User: The target is an anti-sigma factor antagonist.

Target sequence: MSVAQNPLSVEVTLLRDDVALIKVQGYLDVDTATEFQHHLANQLHHGRRHFLLDLTDVPFMDSSGMNIILRVYQEVRTLPGSVHIIAPMPAVRRILDLTGVSITVPVSESAEQALALVDQPQPQPQPQPQPQSPSQS

Starting minibinder sequence: SSEELREGISVKDLLKIFIEFLKFLLDNDLIDERIEENFDSLEEDWREIIDLAREQGEDPEEIKKFEELLEKVREKVEERRRRREERR

Backbone model:
Amino acid sequence: MSVAQNPLSVEVTLLRDDVALIKVQGYLDVDTATEFQHHLANQLHHGRRHFLLDLTDVPFMDSSGMNIILRVYQEVRTLPGSVHIIAPMPAVRRILDLTGVSITVPVSESAEQALALVDQPQPQPQPQPQPQSPSQS
Amino acid sequence: SSEELREGISVKDLLKIFIEFLKFLLDNDLIDERIEENFDSLEEDWREIIDLAREQGEDPEEIKKFEELLEKVREKVEERRRRREERR
């Protein structure tokens, strides 16, 4: 007996032994969260530590989907590792920005951009000098 | 929910994400320099969402939970700022 909702599609590409590009298609919600979690847990078990989550084809995400992403973030940061969100659709991107999740979980426009972040050292208490608007100094 | 449900997000769903994210930050000790440096702007946005949720008649218990978590995050940010000033 199949589930009566849209199935989640997850494709995994290994960019390196410890770096997985995970392309997700469909909704990330209460009906799909367990399947999503299983895919991520499997990659973690097999040694992936850097998760590039391509959300290009995810039109909707609720708190259930968000919790899975945050749990993987928690798990890998102590190993260490990282989680990067790639190319979220505008509605999902706005939620990430408004909630502040995008401050904690980096958002990139492409897998190439995210991979470059994996390669740089994690700055520890580094100031992030940003142009302030309106400007001062 | 709200008549502003274009693109599938409601104020109710947004409130749930806020609550889960604030719990996540507190439970995992993730109130770091990036959160601290952006906190004043984030808090302004977060308080506007609380006001919007009240205006739209969202569940008062959820709003209260969000407010309680926000205060805990704010206390951690203030504690972090105080410790940083003492190290100078």

All structures and binding outcomes discussed here are computed rather than measured.

What happens with F21→Y, E33→L and R34→Q together in the binder?

Advisor: The candidate ranks about level with the starting design, which remains the template for further edits. In the binder's first helix, Y21 keeps F21's contacts with target T99, G100, V101 and T104, loses L70, and adds hydrogen bonds to T104 and the G100 backbone. In the second helix, Q34 gives up R34's hydrogen bonds to target Y73 and the I103 backbone, while position 33 makes no lasting contact either way. Gains and losses may cancel.

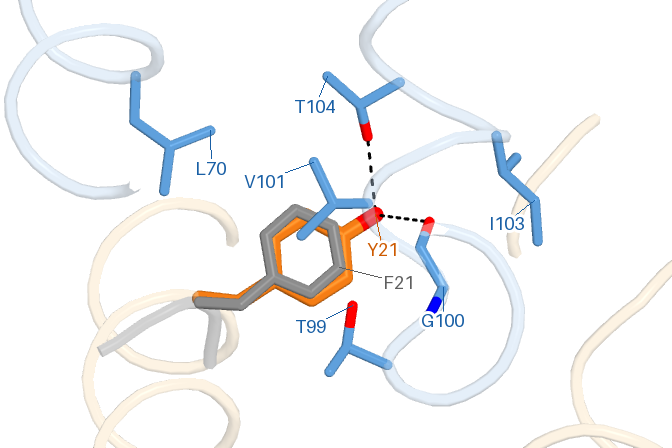
F21→Y near target L70, T99, G100, V101, I103 and T104, with the old side chain gray, the new one orange and target residues blue. Each close-up shows one of several predicted models, with close polar atoms joined by dashes; the discussion ignores those that don't recur across predictions.

User: What about E20→N?

Advisor: Predicted affinity increases, and this candidate becomes the template. Both side chains only graze target S63 and N67 from the first helix, so the contacts don't explain the gain. A shorter, neutral amide may suit these polar neighbors better than a carboxylate.

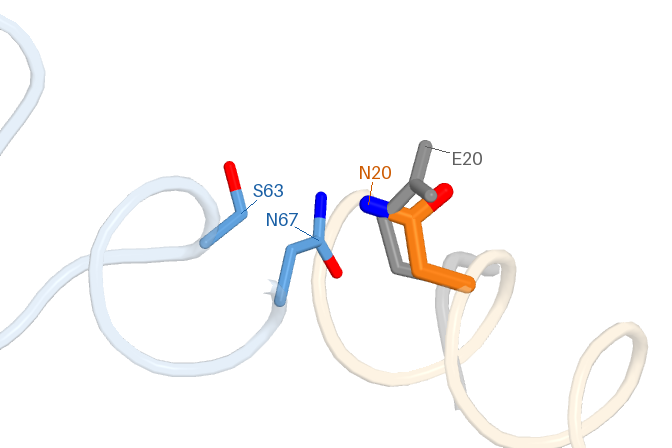
E20→N beside target S63 and N67.

User: How does F24→Y fare?

Advisor: It ranks far lower than the template. F24, in the first helix, rests against target L70, Y73 and Q74. Tyrosine keeps L70 and hydrogen-bonds to its backbone but loses the other neighbors, and binder R34 loses its bond to the target's I103 backbone. Accommodating the hydroxyl probably pulls the ring out of a snug fit.

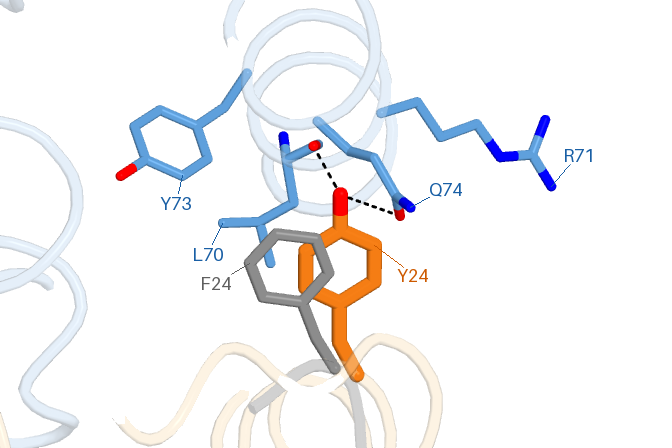
F24→Y among target L70, R71, Y73 and Q74.

User: And F21→Y by itself?

Advisor: Predicted affinity is essentially unchanged, so the template keeps F21. Tyrosine preserves the ring's contacts with target L70, T99, G100, V101 and T104, and hydrogen-bonds to T104 and the G100 backbone. Those bonds may only repay the cost of taking the hydroxyl out of water.

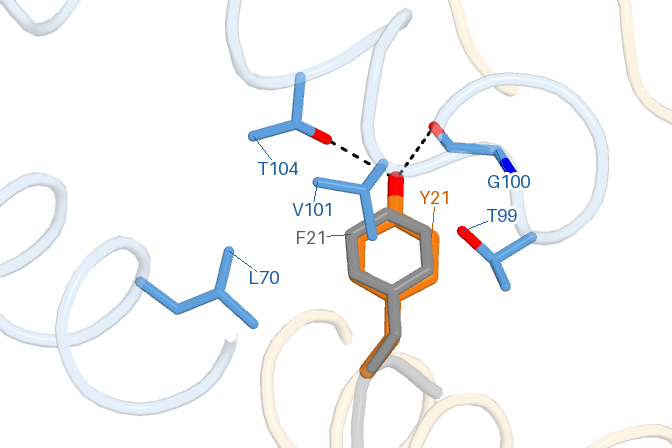
F21→Y with target L70, T99, G100, V101 and T104.

User: Suppose I9→L, F21→Y and L30→D are combined.

Advisor: That candidate ranks lower. In the binder's opening loop, L9 adds target F60 and D62 to I9's contact with I95. Y21 makes its usual hydrogen bonds, and binder F24 reaches target T104. In the loop after the first helix, L30 lies against target Y73 and R77, whereas D30 forms a salt bridge with R77 but leaves Y73. That lost nonpolar contact is a plausible cost, though this combination can't isolate it.

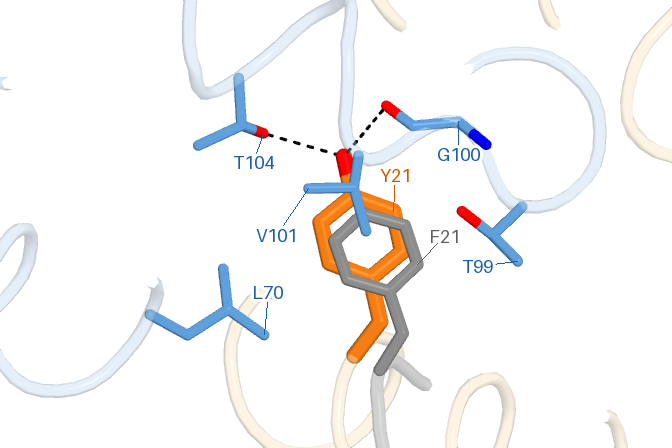
F21→Y surrounded by target L70, T99, G100, V101 and T104.

User: What does L30→D do alone?

Advisor: Predicted affinity decreases sharply. Aspartate holds neither target Y73 nor R77, and the binder shifts. Its N28 no longer lies against target Q74, while its D32 and R34 settle against target P125 and I103. Leucine seems to secure this edge by covering the tyrosine ring and the arginine's nonpolar stem, which a short, charged side chain does poorly.

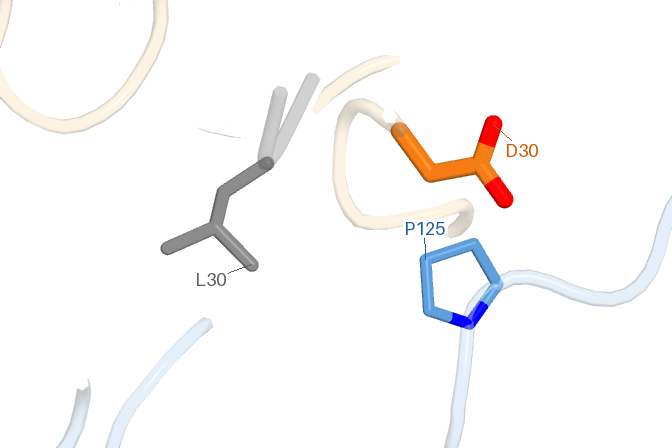
L30→D with target P125, the old binder overlaid on the new pose.

User: How about S2→L with F21→Y and L30→D?

Advisor: This ranks lower than the template. Position 2, in the opening loop, stays clear of the target, although binder E4 now meets target R94. Y21 again bonds to target G100 and T104, and D30 pairs with target R77 while losing Y73. Both combinations containing Y21 and D30 suffer less than D30 alone, but the salt bridge apparently cannot replace leucine's packing.

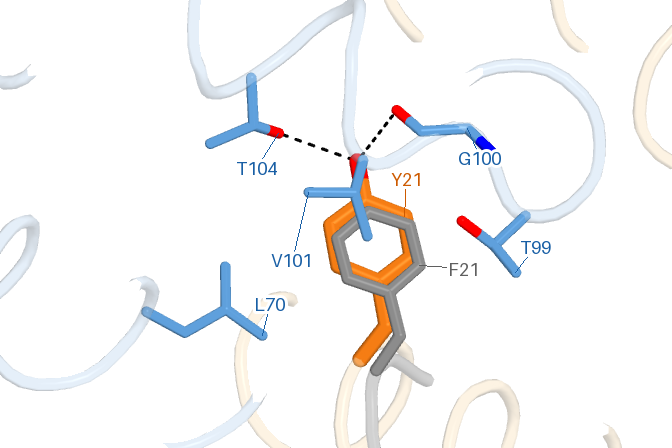
F21→Y against target L70, T99, G100, V101 and T104.

User: What is the result of F21→M?

Advisor: Predicted affinity decreases. Methionine retains target L70 and V101 but loses T99, G100 and T104, and binder W46, in the second helix, loses its hydrogen bond to the T99 backbone. A slender, flexible chain probably fills this site less fully than a flat ring.

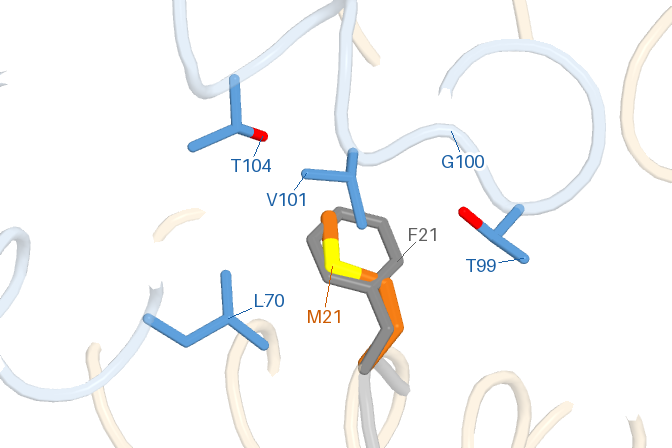
F21→M with target L70, T99, G100, V101 and T104.

User: And R6→Q?

Advisor: The ranking holds about steady, and the template stays. Neither residue makes lasting target contact from the opening loop, so the charge there seems dispensable.

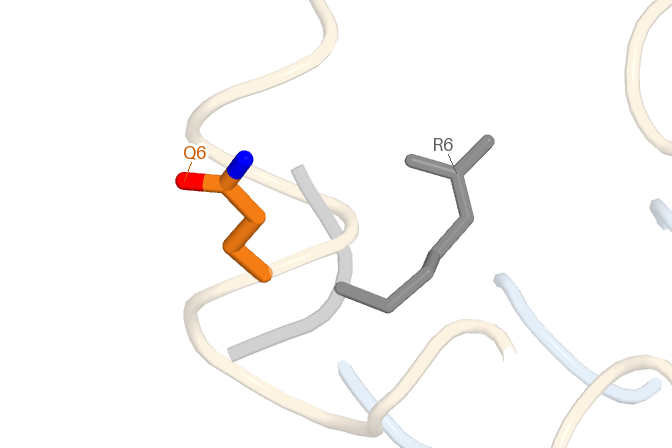
R6→Q, with the old binder overlaid on the new pose and no target residue near enough to draw.

User: What about R6→K?

Advisor: Again, predicted affinity hardly moves, and R6 is retained. Lysine keeps the positive charge and likewise stays off the target. Binder D13 gains a contact with target S63, without evident benefit.

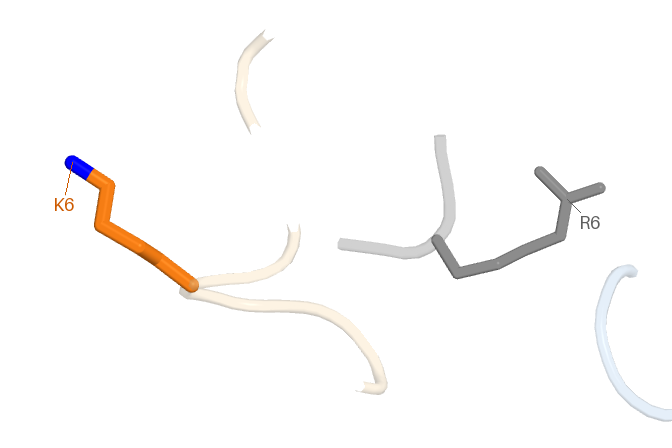
R6→K, with the old binder superimposed on the new pose and no target residue within drawing range.

User: How do I17→M, F18→Y and W46→K do together?

Advisor: They rank lower. In the first helix, M17 keeps I17's contacts with target D62, S63 and M66 but trades T99 for I95, while Y18 touches target L98 and T99 as F18 does. K46 loses tryptophan's packing against T99 and its hydrogen bonds to the L98 and T99 backbone. Binder F21 also leaves T99. A looser grip around that threonine may explain the drop, but no single edit can be blamed.

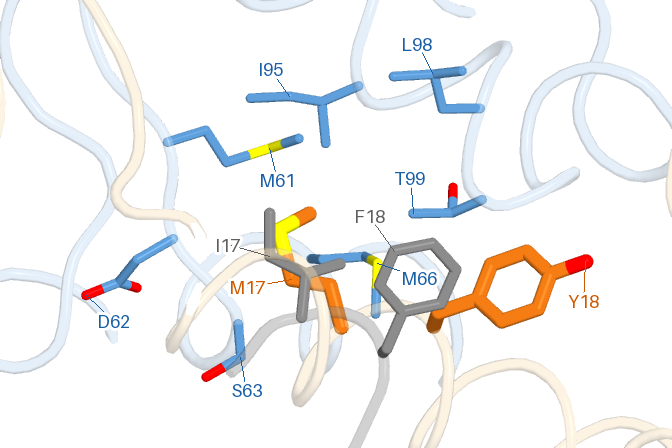
I17→M and F18→Y near target M61, D62, S63, M66, I95, L98 and T99.

User: And F24→W, R34→Y and W46→Y?

Advisor: A large decrease in predicted affinity follows. The bulkier W24 keeps target L70 and Y73 but exchanges Q74 for T104, which binder F21 loses. Y34 only brushes target I103, without arginine's backbone bond. Y46 keeps the interactions with target T99 but not the bond to L98. Crowding by W24 is plausible, though the other edits could contribute.

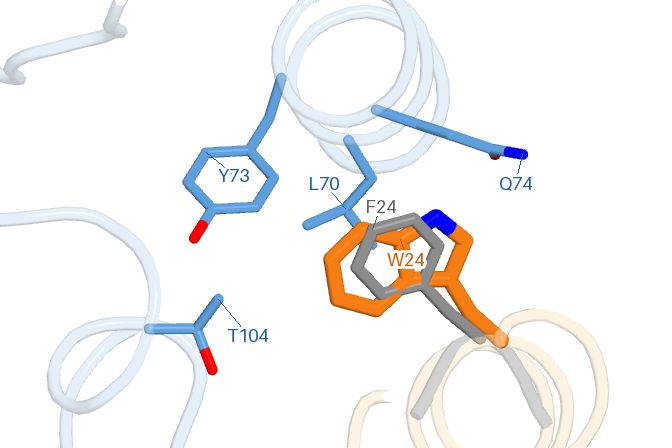
F24→W among target L70, Y73, Q74 and T104.

User: What comes of I17→L, F18→Y and N28→D?

Advisor: The candidate ranks much lower. L17 keeps target S63, M66 and T99 but loses D62, and Y18 still meets target L98 and T99. Late in the first helix, D28 touches and hydrogen-bonds to target Q74 just as N28 does. Such small contact changes don't explain the fall. The new charge, the added hydroxyl or leucine's different branching could each carry a cost.

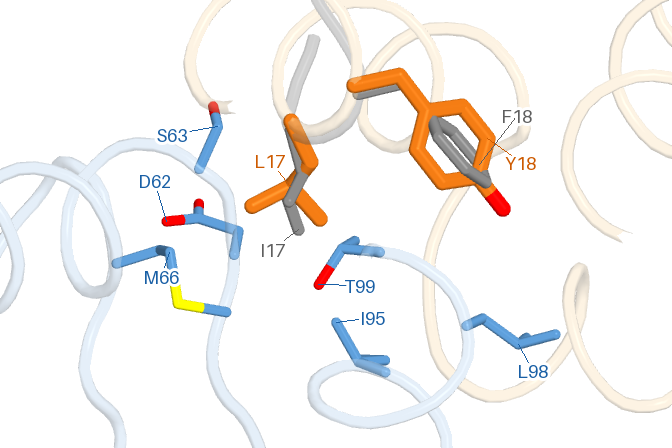
I17→L and F18→Y beside target D62, S63, M66, I95, L98 and T99.

User: What does F24→A do?

Advisor: Predicted affinity decreases steeply. Alanine loses target L70 and Y73 and scarcely reaches Q74. The second helix loosens too, with binder I35 leaving target I103 and binder D45 leaving target L98. Taken with the tyrosine and tryptophan candidates, this suggests a site closely matched to phenylalanine.

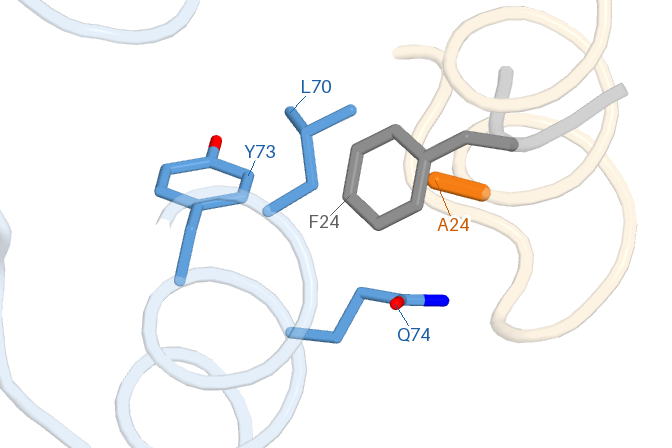
F24→A with target L70, Y73 and Q74.

User: And F21→I?

Advisor: It ranks far below the template. Isoleucine abandons the ring's site for target S63 and M66, and the binder moves. Binder I17 and W46 lose their hold on target T99, binder F24 swaps target Y73 for R71, and binder R34 and L42 meet target T104 and G100. Being hydrophobic seems insufficient at 21, where a short, branched side chain cannot reproduce a ring's reach.

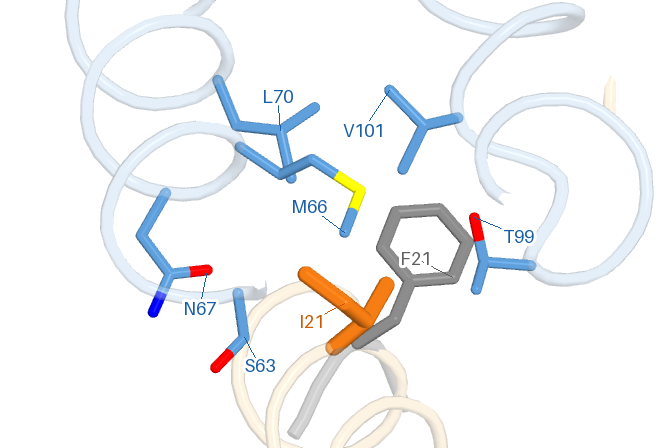
F21→I with target S63, M66, N67, L70, T99 and V101, the old binder overlaid on the new pose.

User: What about G8→M, K16→Q and N28→Q?

Advisor: There is no clear change in rank, and none is carried forward. In the opening loop, M8 lies against target R94, whereas glycine only skims target F60. In the first helix, Q16 sits more firmly against target S63 than lysine does, while Q28 still touches target Q74 but loses the hydrogen bond. These changes may offset one another or simply matter little.

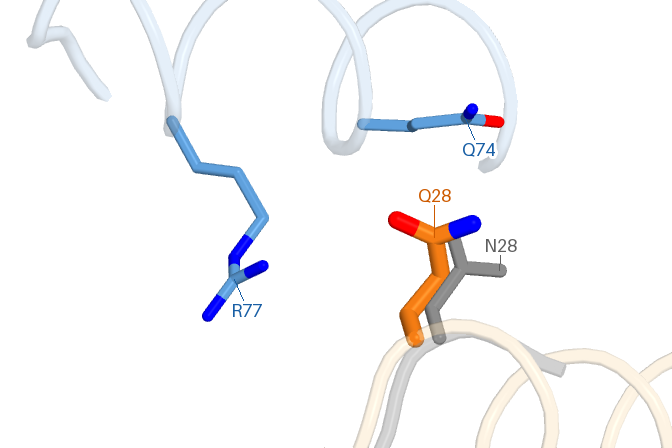
N28→Q beside target Q74 and R77.

User: How do E3→M, L14→F and F21→Y turn out?

Advisor: Predicted affinity decreases. Position 3, in the opening loop, remains off the target. In the first helix, L14 only grazes target I95 and T99, while F14 presses against I95 and L98. Y21 makes its usual hydrogen bonds but loses target L70. Since F21→Y alone is neutral, its companions are the likelier cause, perhaps because the larger F14 nudges the helix.

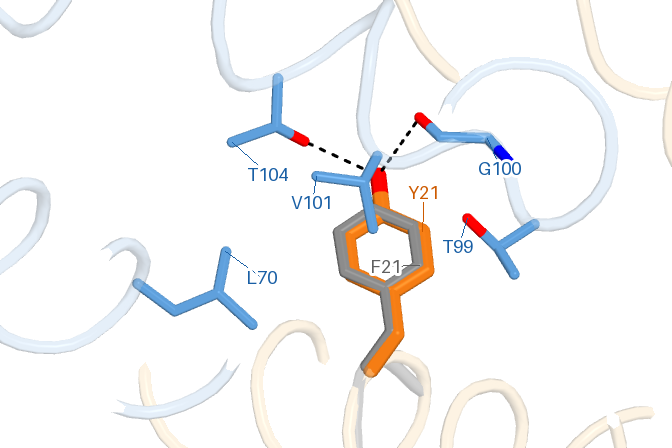
F21→Y amid target L70, T99, G100, V101 and T104.

User: And F21→Y with L22→A and I31→V?

Advisor: This candidate ranks higher and becomes the template. Y21 keeps all of phenylalanine's neighbors and bonds to target T104 and the G100 backbone. Position 22 in the first helix and position 31 in the following loop have no lasting target contact before or after. Binder W46 even loses its bond to target L98 and its packing against T99, so the contacts don't explain the gain. Because F21→Y alone changes little, the smaller side chains may help the binder settle, but their roles can't be separated.

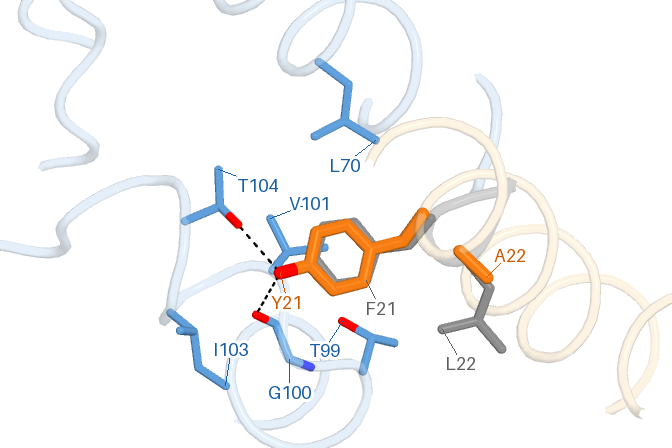
F21→Y and L22→A with target L70, T99, G100, V101, I103 and T104.

User: Which design is best overall?

Advisor: The one carrying E20→N, F21→Y, L22→A and I31→V. It ranks far higher than the start, with a confidently predicted interface in which binder N20 now hydrogen-bonds to target N67.

Final sequence: SSEELREGISVKDLLKIFINYAKFLLDNDLVDERIEENFDSLEEDWREIIDLAREQGEDPEEIKKFEELLEKVREKVEERRRRREERR

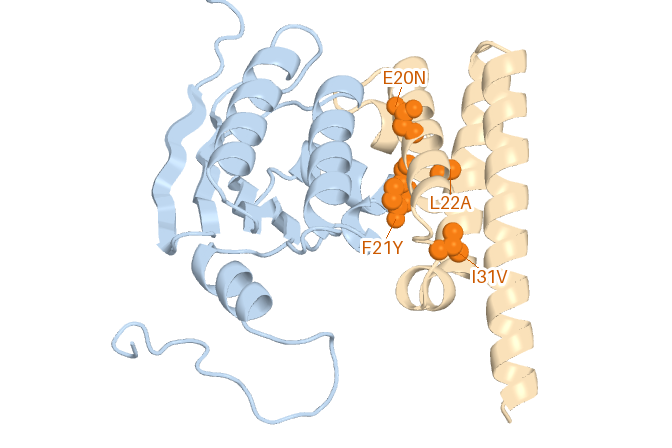
The whole final complex, with the target pale blue, the binder pale orange and side chains that differ from the start shown as orange spheres.

User: What does this target want from a binder?

Advisor: The predictions favor aromatic rings at binder positions 21 and 24. Position 21 takes phenylalanine or tyrosine against target L70, T99, G100, V101 and T104, while 24 prefers phenylalanine against target L70, Y73 and Q74. They also favor leucine at 30, covering target Y73 and R77, and neutral asparagine over glutamate at 20, beside target N67.

Binder I17, F18 and W46 around target T99, N28 at target Q74, and R34 at the target's I103 backbone are reasonable to keep, though they are only ever edited in combination. Smaller residues at 22 and 31 are favored together with Y21, and position 6 appears tolerant.

The predictions argue against methionine or isoleucine at 21, shrinking or enlarging F24, and aspartate at 30. Here, a new hydrogen bond or salt bridge does not appear to make up for lost nonpolar packing.